# Fitting a minibinder around a macro domain's tyrosine

A tyrosine sits between two glycines in a loop of a macro domain-containing protein from Bacillales. Together with a neighboring loop and several lysines, it forms the target site for a 94-residue minibinder, which approaches with its first two helices.

Target sequence: MIKTVDGNILEASEDIICHQVNCKGVMGAGLAKQIKSKYPNVHKEYKQLCTEHGDDLLSSVQLITTNDGKTIANLFAQTGYGRTRKQTDYDALRSCFQHLKDTVTQSPEEKNQTSIAIPYGIGCGLAGGDWTIVEDMIEEVLSDCEVTVYRFR

Starting binder: NLIEAEAKFYADNLKEIIDENNIALAMDLLRQFWREVERRNSMELLREFGRHMREDLKEVKNPKAAKELLRELAKATKPKELSSVLRELAKSVQ

Predicted complex (target, then binder):
């Protein structure tokens, strides 16, 4: 079930908080910078992975459990540093969502009740026109999951 | 404004790289940024990048190291417009 709420995703009650990351190991801007500030170990592990694998990370997901019990999902749906729609590889983003579905539906200790928070506008350029495409992708891949889309006002 | 927001995104990422003193990664970001400036044919994007960088550099962890890194980046940067912005940014670091 997928719902949209207004709120700060970093305060989400869901088990997994998603964000899109580059393959360069830099969380200097936007939501990624906020995640680095709140969860420095997430940045450390992400940077190490990027150093080891570079652009080969495109289409993959890195899951990092934090000290407060949240899991941060780094979705490698772009290689470069910017945030335009041409930076996002939509096939990679779809693969990232599929990985999330596979993770939450195959956990032996947890039922399909593991919940996922996704930031409104993920995968979209700053101009915004792509959200319908990404929203359809989320519905197609994650419809059987517990998903909350967080829109920050 | 979309140009301002995009410029801020690149500037914030470069400031992070400068704090890590990573010249190779900084050059990679600047090459990609310049391609975006050229693709958009947008000197406004370059101006807004410079403006945001000037603000970000007020909070840099090591001003002396940042100034020296910016000078080296300016020397290594081929586009004159971007190199000039980097030199002015180096002068602005306190």
């Amino acid at each position: 079930m997928i719902k949209t709420v207004d709120g700060n995703i970093l305060e989400a009650s869901e088990d997994i908080i998603c964000h899109q990351v580059n393959c360069k190991g830099v969380m200097g801007a936007g939501l990624a910078k906020q995640i680095k500030s709140k969860y420095p170990n997430v940045h450390k592990e992400y940077k190490q992975l990027c150093t080891e694998h570079g652009d080969d990370l495109l289409s993959s997901v890195q899951l990092i459990t934090t000290n407060d019990g949240k899991t941060i999902a780094n979705l490698f749906a772009q290689t470069g540093y910017g945030r335009t729609r041409k930076q996002t590889d939509y096939d990679a983003l779809r693969s990232c969502f599929q990985h999330l579905k596979d993770t939450v539906t195959q956990s032996p200790e947890e039922k399909n009740q593991t919940s996922i928070a996704i930031p409104y506008g993920i995968g979209c350029g700053l101009a915004g026109g792509d959200w319908t495409i990404v929203e359809d992708m989320i519905e197609e891949v994650l419809s059987d999951c517990e998903v909350t889309v967080y829109r920050f006002r | 404004n979309l140009i301002e927001a995009e410029a801020k995104f690149y500037a914030d990422n470069l400031k992070e790289i400068i704090d890590e003193n990573n010249i190779a990664l900084a050059m990679d970001l600047l090459r990609q940024f310049w391609r975006e400036v050229e693709r958009r044919n947008s000197m406004e994007l370059l101006r807004e990048f410079g403006r945001h960088m000037r603000e970000d550099l007020k909070e840099v962890k090591n001003p002396k190291a940042a100034k020296e890194l910016l000078r080296e980046l300016a020397k290594a940067t081929k586009p004159k417009e971007l190199s000039s912005v980097l030199r002015e940014l180096a002068k602005s670091v306190q």

The structures and binding effects described here are inferred by computation, and none is an experimental observation. Each round makes one swap in the incumbent, the best design so far, and compares the two.

## Around the target's Tyr81 loop

The first round tries L25K in helix 2, where the binder's Leu25 rests against the target's Val26 and Tyr81. The computed result is far weaker binding, and the starting design stays. The variant has no reliable placement on the target. A likely reason is that lysine brings a charge, which prefers water, into a spot lined by a greasy side chain and an aromatic ring.

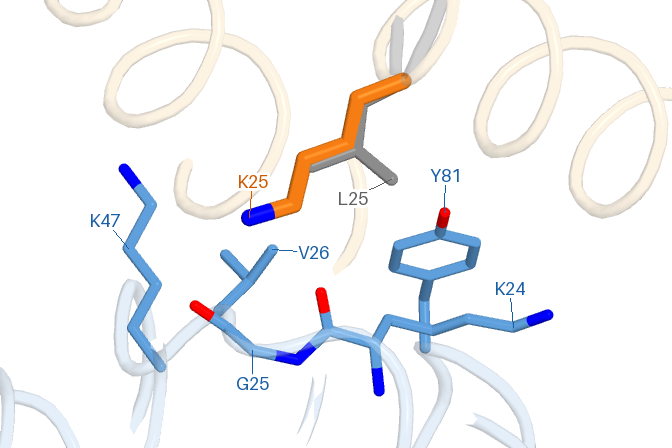
L25K laid onto the incumbent's pose, with the old side chain in gray, the new one in orange, and target residues including Val26 and Tyr81 in blue. Each close-up shows one of several predicted models, with close polar atoms joined by dashes; the text counts only contacts that most of the models share.

Next, E6R reverses a charge in helix 1, where the binder's Glu6 touches the target's Thr84. When it is introduced, the predicted complex is much weaker, so the swap is dropped. No dependable binding arrangement emerges, and the modest contact with Thr84 does not explain so large an effect.

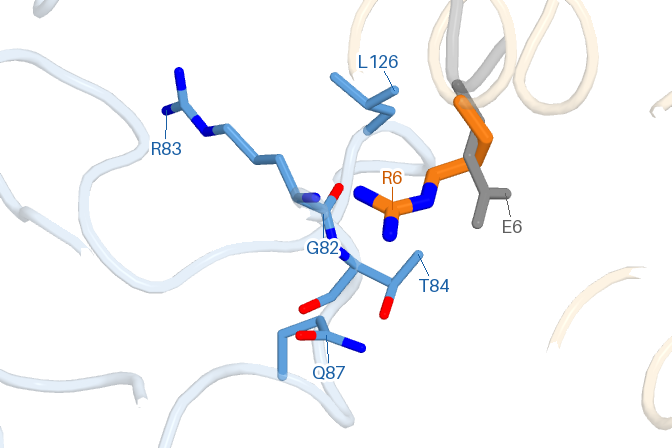
E6R laid onto the incumbent's pose, near target residues Arg83, Thr84 and Leu126.

Q32Y puts an aromatic ring in place of the binder's Gln32, which lies against the target's Tyr81 and hydrogen bonds to its backbone. Against this target, the swap is expected to make a far worse binder, and glutamine stays. The variant's position is uncertain, but a rigid, bulky tyrosine probably cannot reproduce the backbone bond made by a slim, flexible amide.

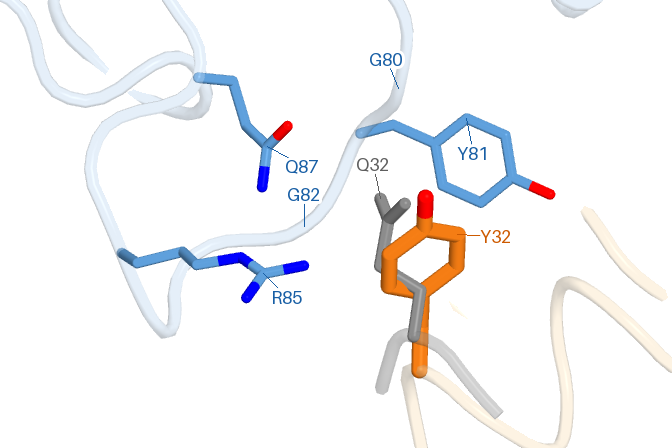
Q32Y beside target residues Gly80, Tyr81 and Gln87.

Back in helix 1, F9R replaces the binder's Phe9, whose ring spans the target's Ala29, Gly82 and Arg83. The modelled outcome is a strongly destabilized complex, leaving the incumbent in place. There is no trustworthy structure to inspect. Plausibly, arginine gives up a nonpolar face suited to these small residues while bringing positive charge close to Arg83.

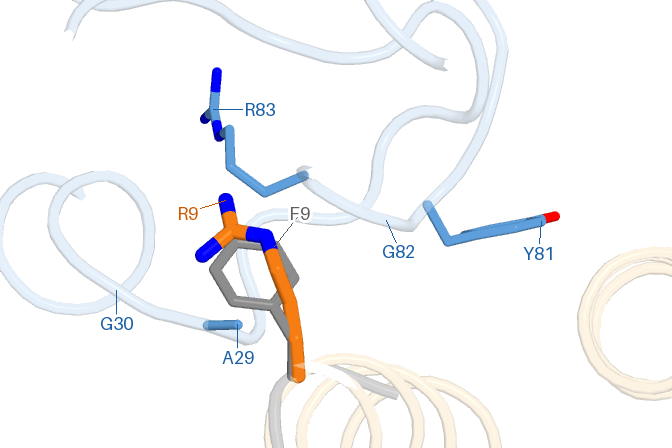
F9R among target residues Ala29, Gly82 and Arg83.

## Helix 1 beside the target's Val26 and Lys47

E20P changes the binder's Glu20, which forms a salt bridge with the target's Lys47 from the end of helix 1. With proline here, the binder is predicted to grip far worse, and the swap is set aside. The model cannot settle on a bound position. Proline has no charge to offer the lysine, and its constrained backbone may also distort the end of the helix.

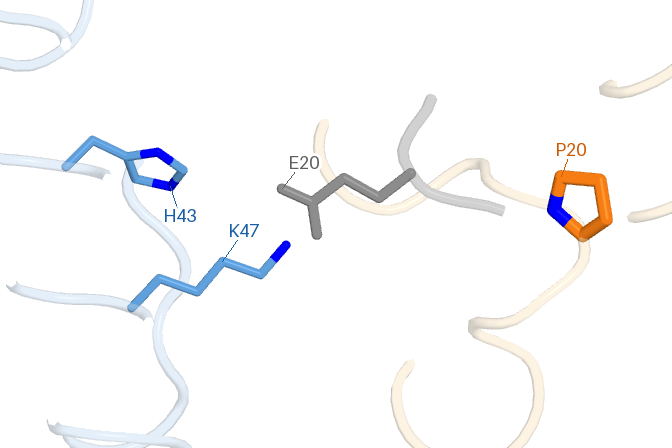
E20P laid onto the incumbent's pose, facing target residues His43 and Lys47.

One turn earlier, E16G removes the side chain of the binder's Glu16. This glutamate lies along the target's Val26, Gly28 and Lys36, pairing its charge with the lysine. The predicted call is sharply reduced binding, so Glu16 remains. Glycine keeps no consistent contact with the target. The missing packing and salt bridge probably account for this, perhaps along with glycine's tendency to loosen helices.

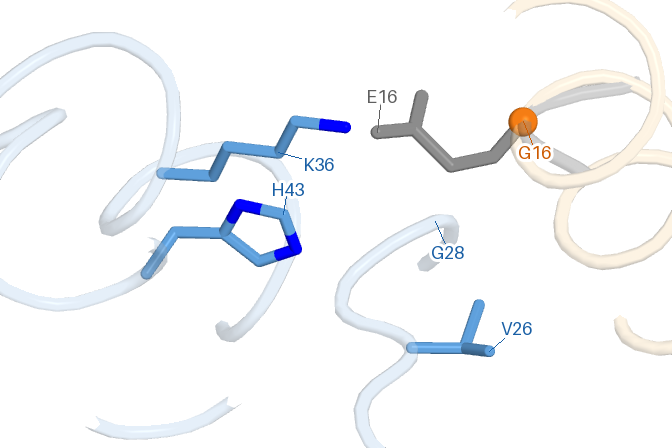
E16G with target residues Val26, Gly28, Lys36 and His43.

I17V trims a single carbon from the binder's Ile17, which touches the target's Val26. Binding is computed to be tighter, and this variant becomes the incumbent. Val17 still meets Val26, and the new contacts appear next door: the binder's Glu16 now lies against the target's Met27 and hydrogen bonds to the backbone of Met27 and Gly28. The smaller side chain may let this stretch of helix settle more snugly against the loop.

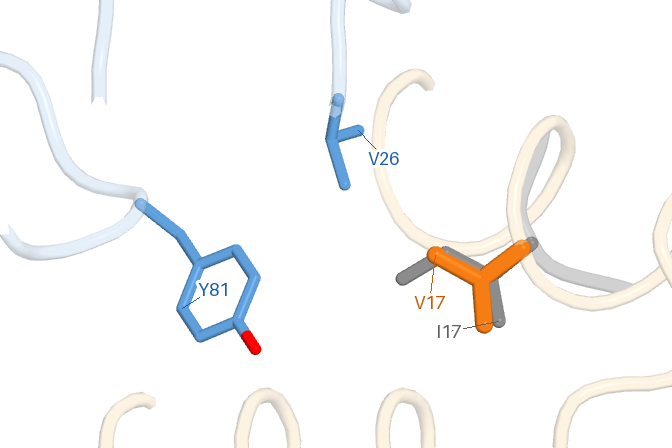
I17V next to target residues Val26 and Tyr81.

With Val17 carried forward, E20Q exchanges an acid for a similarly sized amide. In the incumbent, Glu20 both leans on the target's Lys47 and forms a salt bridge with it. Once glutamine is introduced, the modelled complex is weaker, and the swap is not kept. Gln20 still touches the lysine, but the salt bridge is gone, suggesting that charge matters beyond shape. The binder's Glu16 also loses its hold on the target's Met27, and Phe9 loses a contact with the target's Leu126.

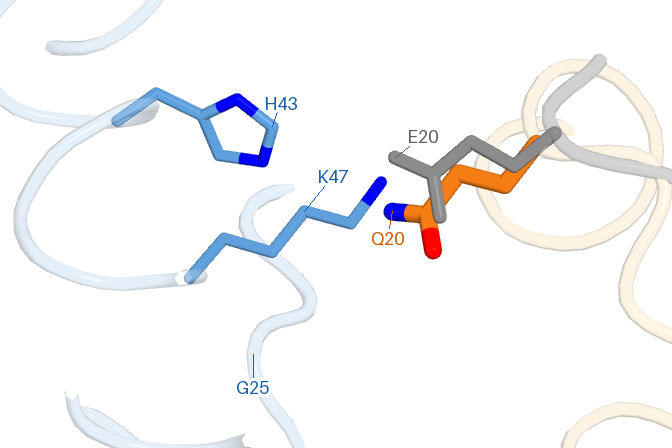
E20Q with target residues Gly25, His43 and Lys47.

## The acidic side chains along helix 1

E6M places a flexible, nonpolar side chain where the binder's Glu6 now only grazes the target's Thr84 and Leu126. This makes for a much worse predicted binder, and the incumbent holds. The variant cannot be placed with confidence. Since arginine also fares badly here, the negative charge may matter, though the contacts do not show how.

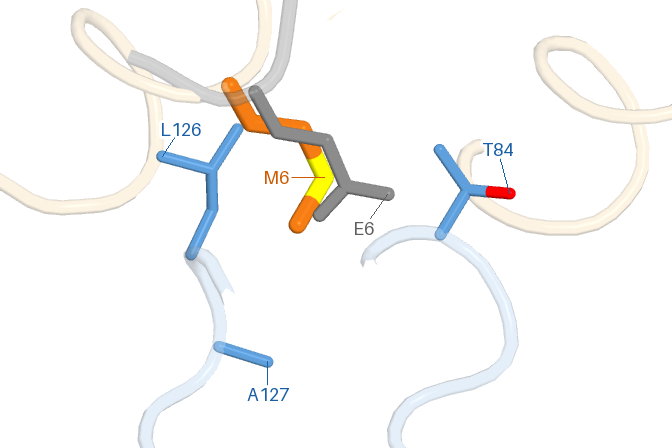
E6M near target residues Thr84, Leu126 and Ala127.

The next round, E20L, puts leucine in place of the binder's Glu20, the partner of the target's Lys47. The computed outcome is a greatly destabilized complex, so glutamate stays. No convincing bound arrangement is found. Leucine offers neither a charge nor a hydrogen bond to the lysine's tip, which could explain why it costs more than glutamine.

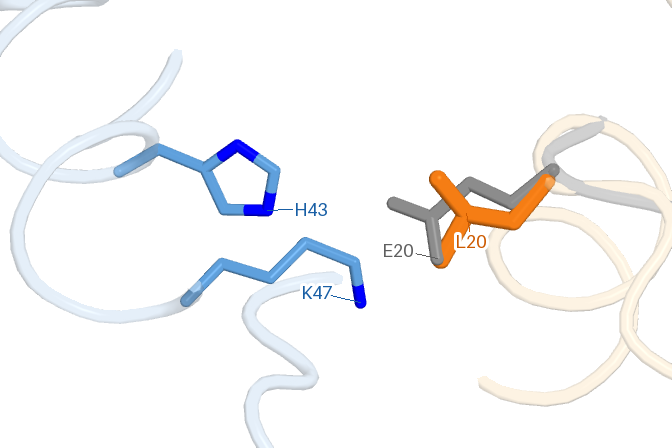
E20L laid onto the incumbent's pose, beside target residues His43 and Lys47.

E16S shortens the binder's Glu16. In the incumbent, it runs along the target's Val26, Met27, Gly28 and His43, with hydrogen bonds to the loop backbone and His43 and a salt bridge to Lys36. With serine, the binder is expected to grip worse, and the swap is discarded. Ser16 makes only a hydrogen bond to Lys36, while the binder's Phe9 loses touch with the target's Leu126. Serine seems too short to link the target's loop and helix as glutamate does, and it lacks the charge.

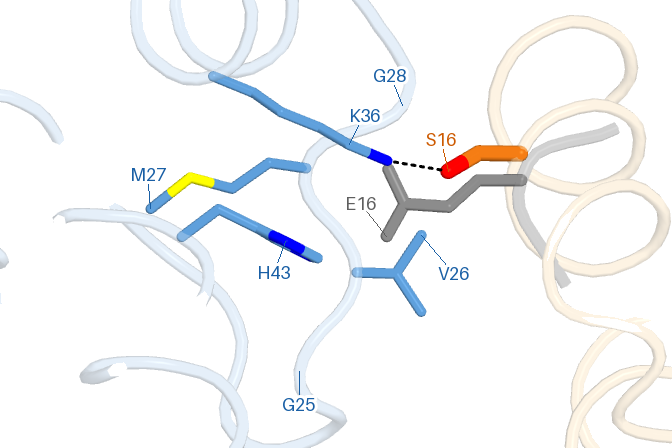
E16S with target residues Val26, Met27, Gly28, Lys36 and His43.

D12L makes the binder's Asp12, which sits against the target's Ala29, hydrophobic. The prediction for this round is a steep reduction in binding, and aspartate is retained. The variant's placement is unreliable, and the alanine contact alone gives no reason for the loss. The position may need a polar or charged group despite its nonpolar neighbor.

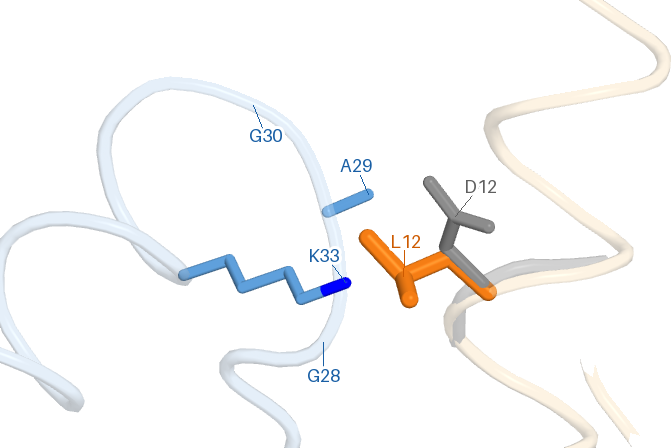
D12L laid onto the incumbent's pose, near target residues Ala29 and Lys33.

E20D shortens the binder's Glu20 by one carbon, keeping an acid opposite its salt bridge partner, the target's Lys47. The calculation gives tighter binding, and Asp20 joins Val17 in the incumbent. Aspartate no longer leans on the lysine but preserves the salt bridge, and the binder's Glu16 now pairs with Lys47 too. The shorter acid may allow the lysine to be shared. The contact between the binder's Phe9 and the target's Leu126 disappears here as well, so it appears dispensable.

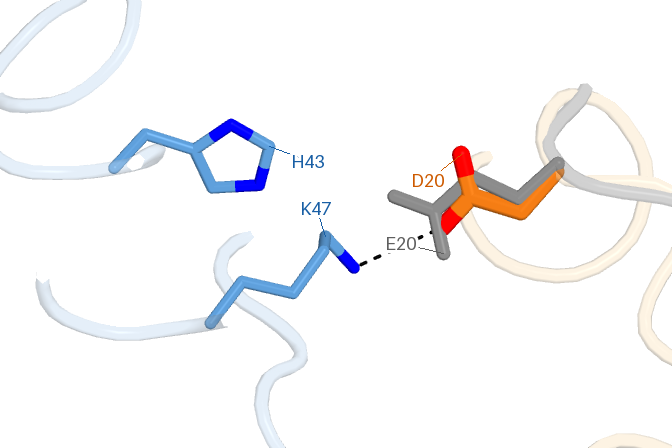
E20D facing target residues His43 and Lys47.

## Contacts with the target's Tyr81 and Ala29

In helix 2, L29M replaces the binder's Leu29, which nestles against the target's Tyr81. When methionine is introduced, the predicted complex is weaker, and leucine stays. Met29 keeps the tyrosine contact and also reaches the target's Val26, but the binder's Asp28 loses its salt bridge to the target's Lys24. The longer side chain may shift the local fit at a cost that outweighs the added packing.

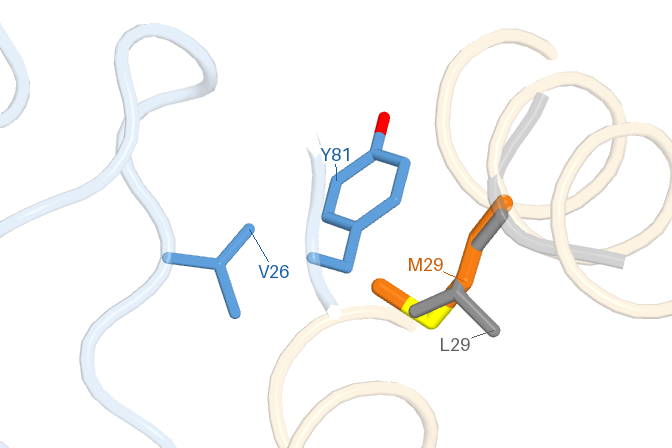
L29M beside target residues Val26 and Tyr81.

D12Q gives the binder a longer, neutral, polar side chain where Asp12 meets the target's Ala29. Against the target, it is modelled as a worse binder, leaving the incumbent unchanged. Gln12 still touches Ala29, but the bridge between the binder's Glu16 and the target's Lys47 is lost. Taken with the leucine result, this suggests that polarity only partly substitutes for a short acid here.

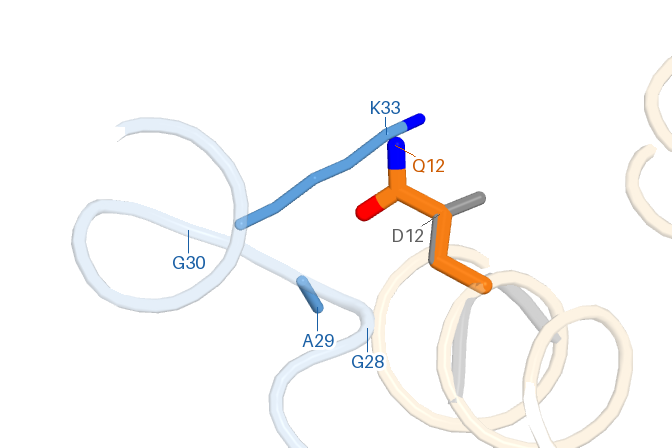
D12Q with target residues Gly28, Ala29, Gly30 and Lys33.

## The whole interface

The best design carries I17V and E20D. It is predicted to bind far better than the start, and its interface is modelled with confidence.

Final binder: NLIEAEAKFYADNLKEVIDDNNIALAMDLLRQFWREVERRNSMELLREFGRHMREDLKEVKNPKAAKELLRELAKATKPKELSSVLRELAKSVQ

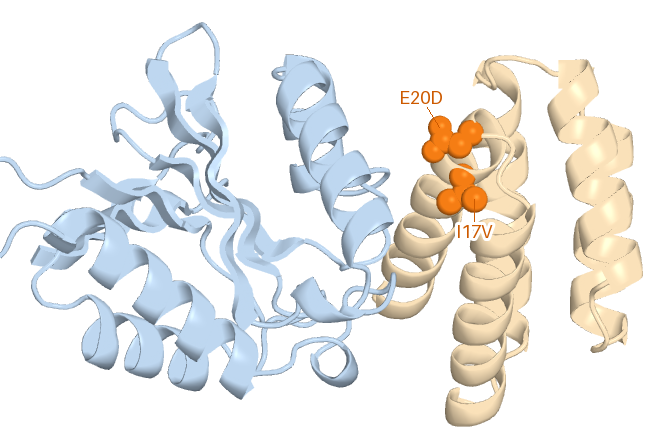
The final complex, with the target in pale blue, the binder in pale orange, and the side chains from I17V and E20D as orange spheres.

Around the target's Val26 and Tyr81, the predictions favor nonpolar binder side chains of closely fitting size: valine at 17, leucines at 25 and 29, and phenylalanine at 9 spanning the two loops. The binder's Gln32 and Asn13 supply amides that hydrogen bond to target backbone, although Asn13 is never varied.

Beside that patch, the predictions favor acids. The binder's long Glu16 reaches the target's loop backbone, Lys36, His43 and Lys47, while its short Asp20 shares Lys47 and its untested Asp28 pairs with the target's Lys24. The binder's Glu6 and Asp12 are also preferred over the replacements tried, for less evident reasons. The changes to avoid are positive charges in the nonpolar patch, extra length or bulk beside the target's Tyr81, and swaps that strip these helix 1 acids of their charge.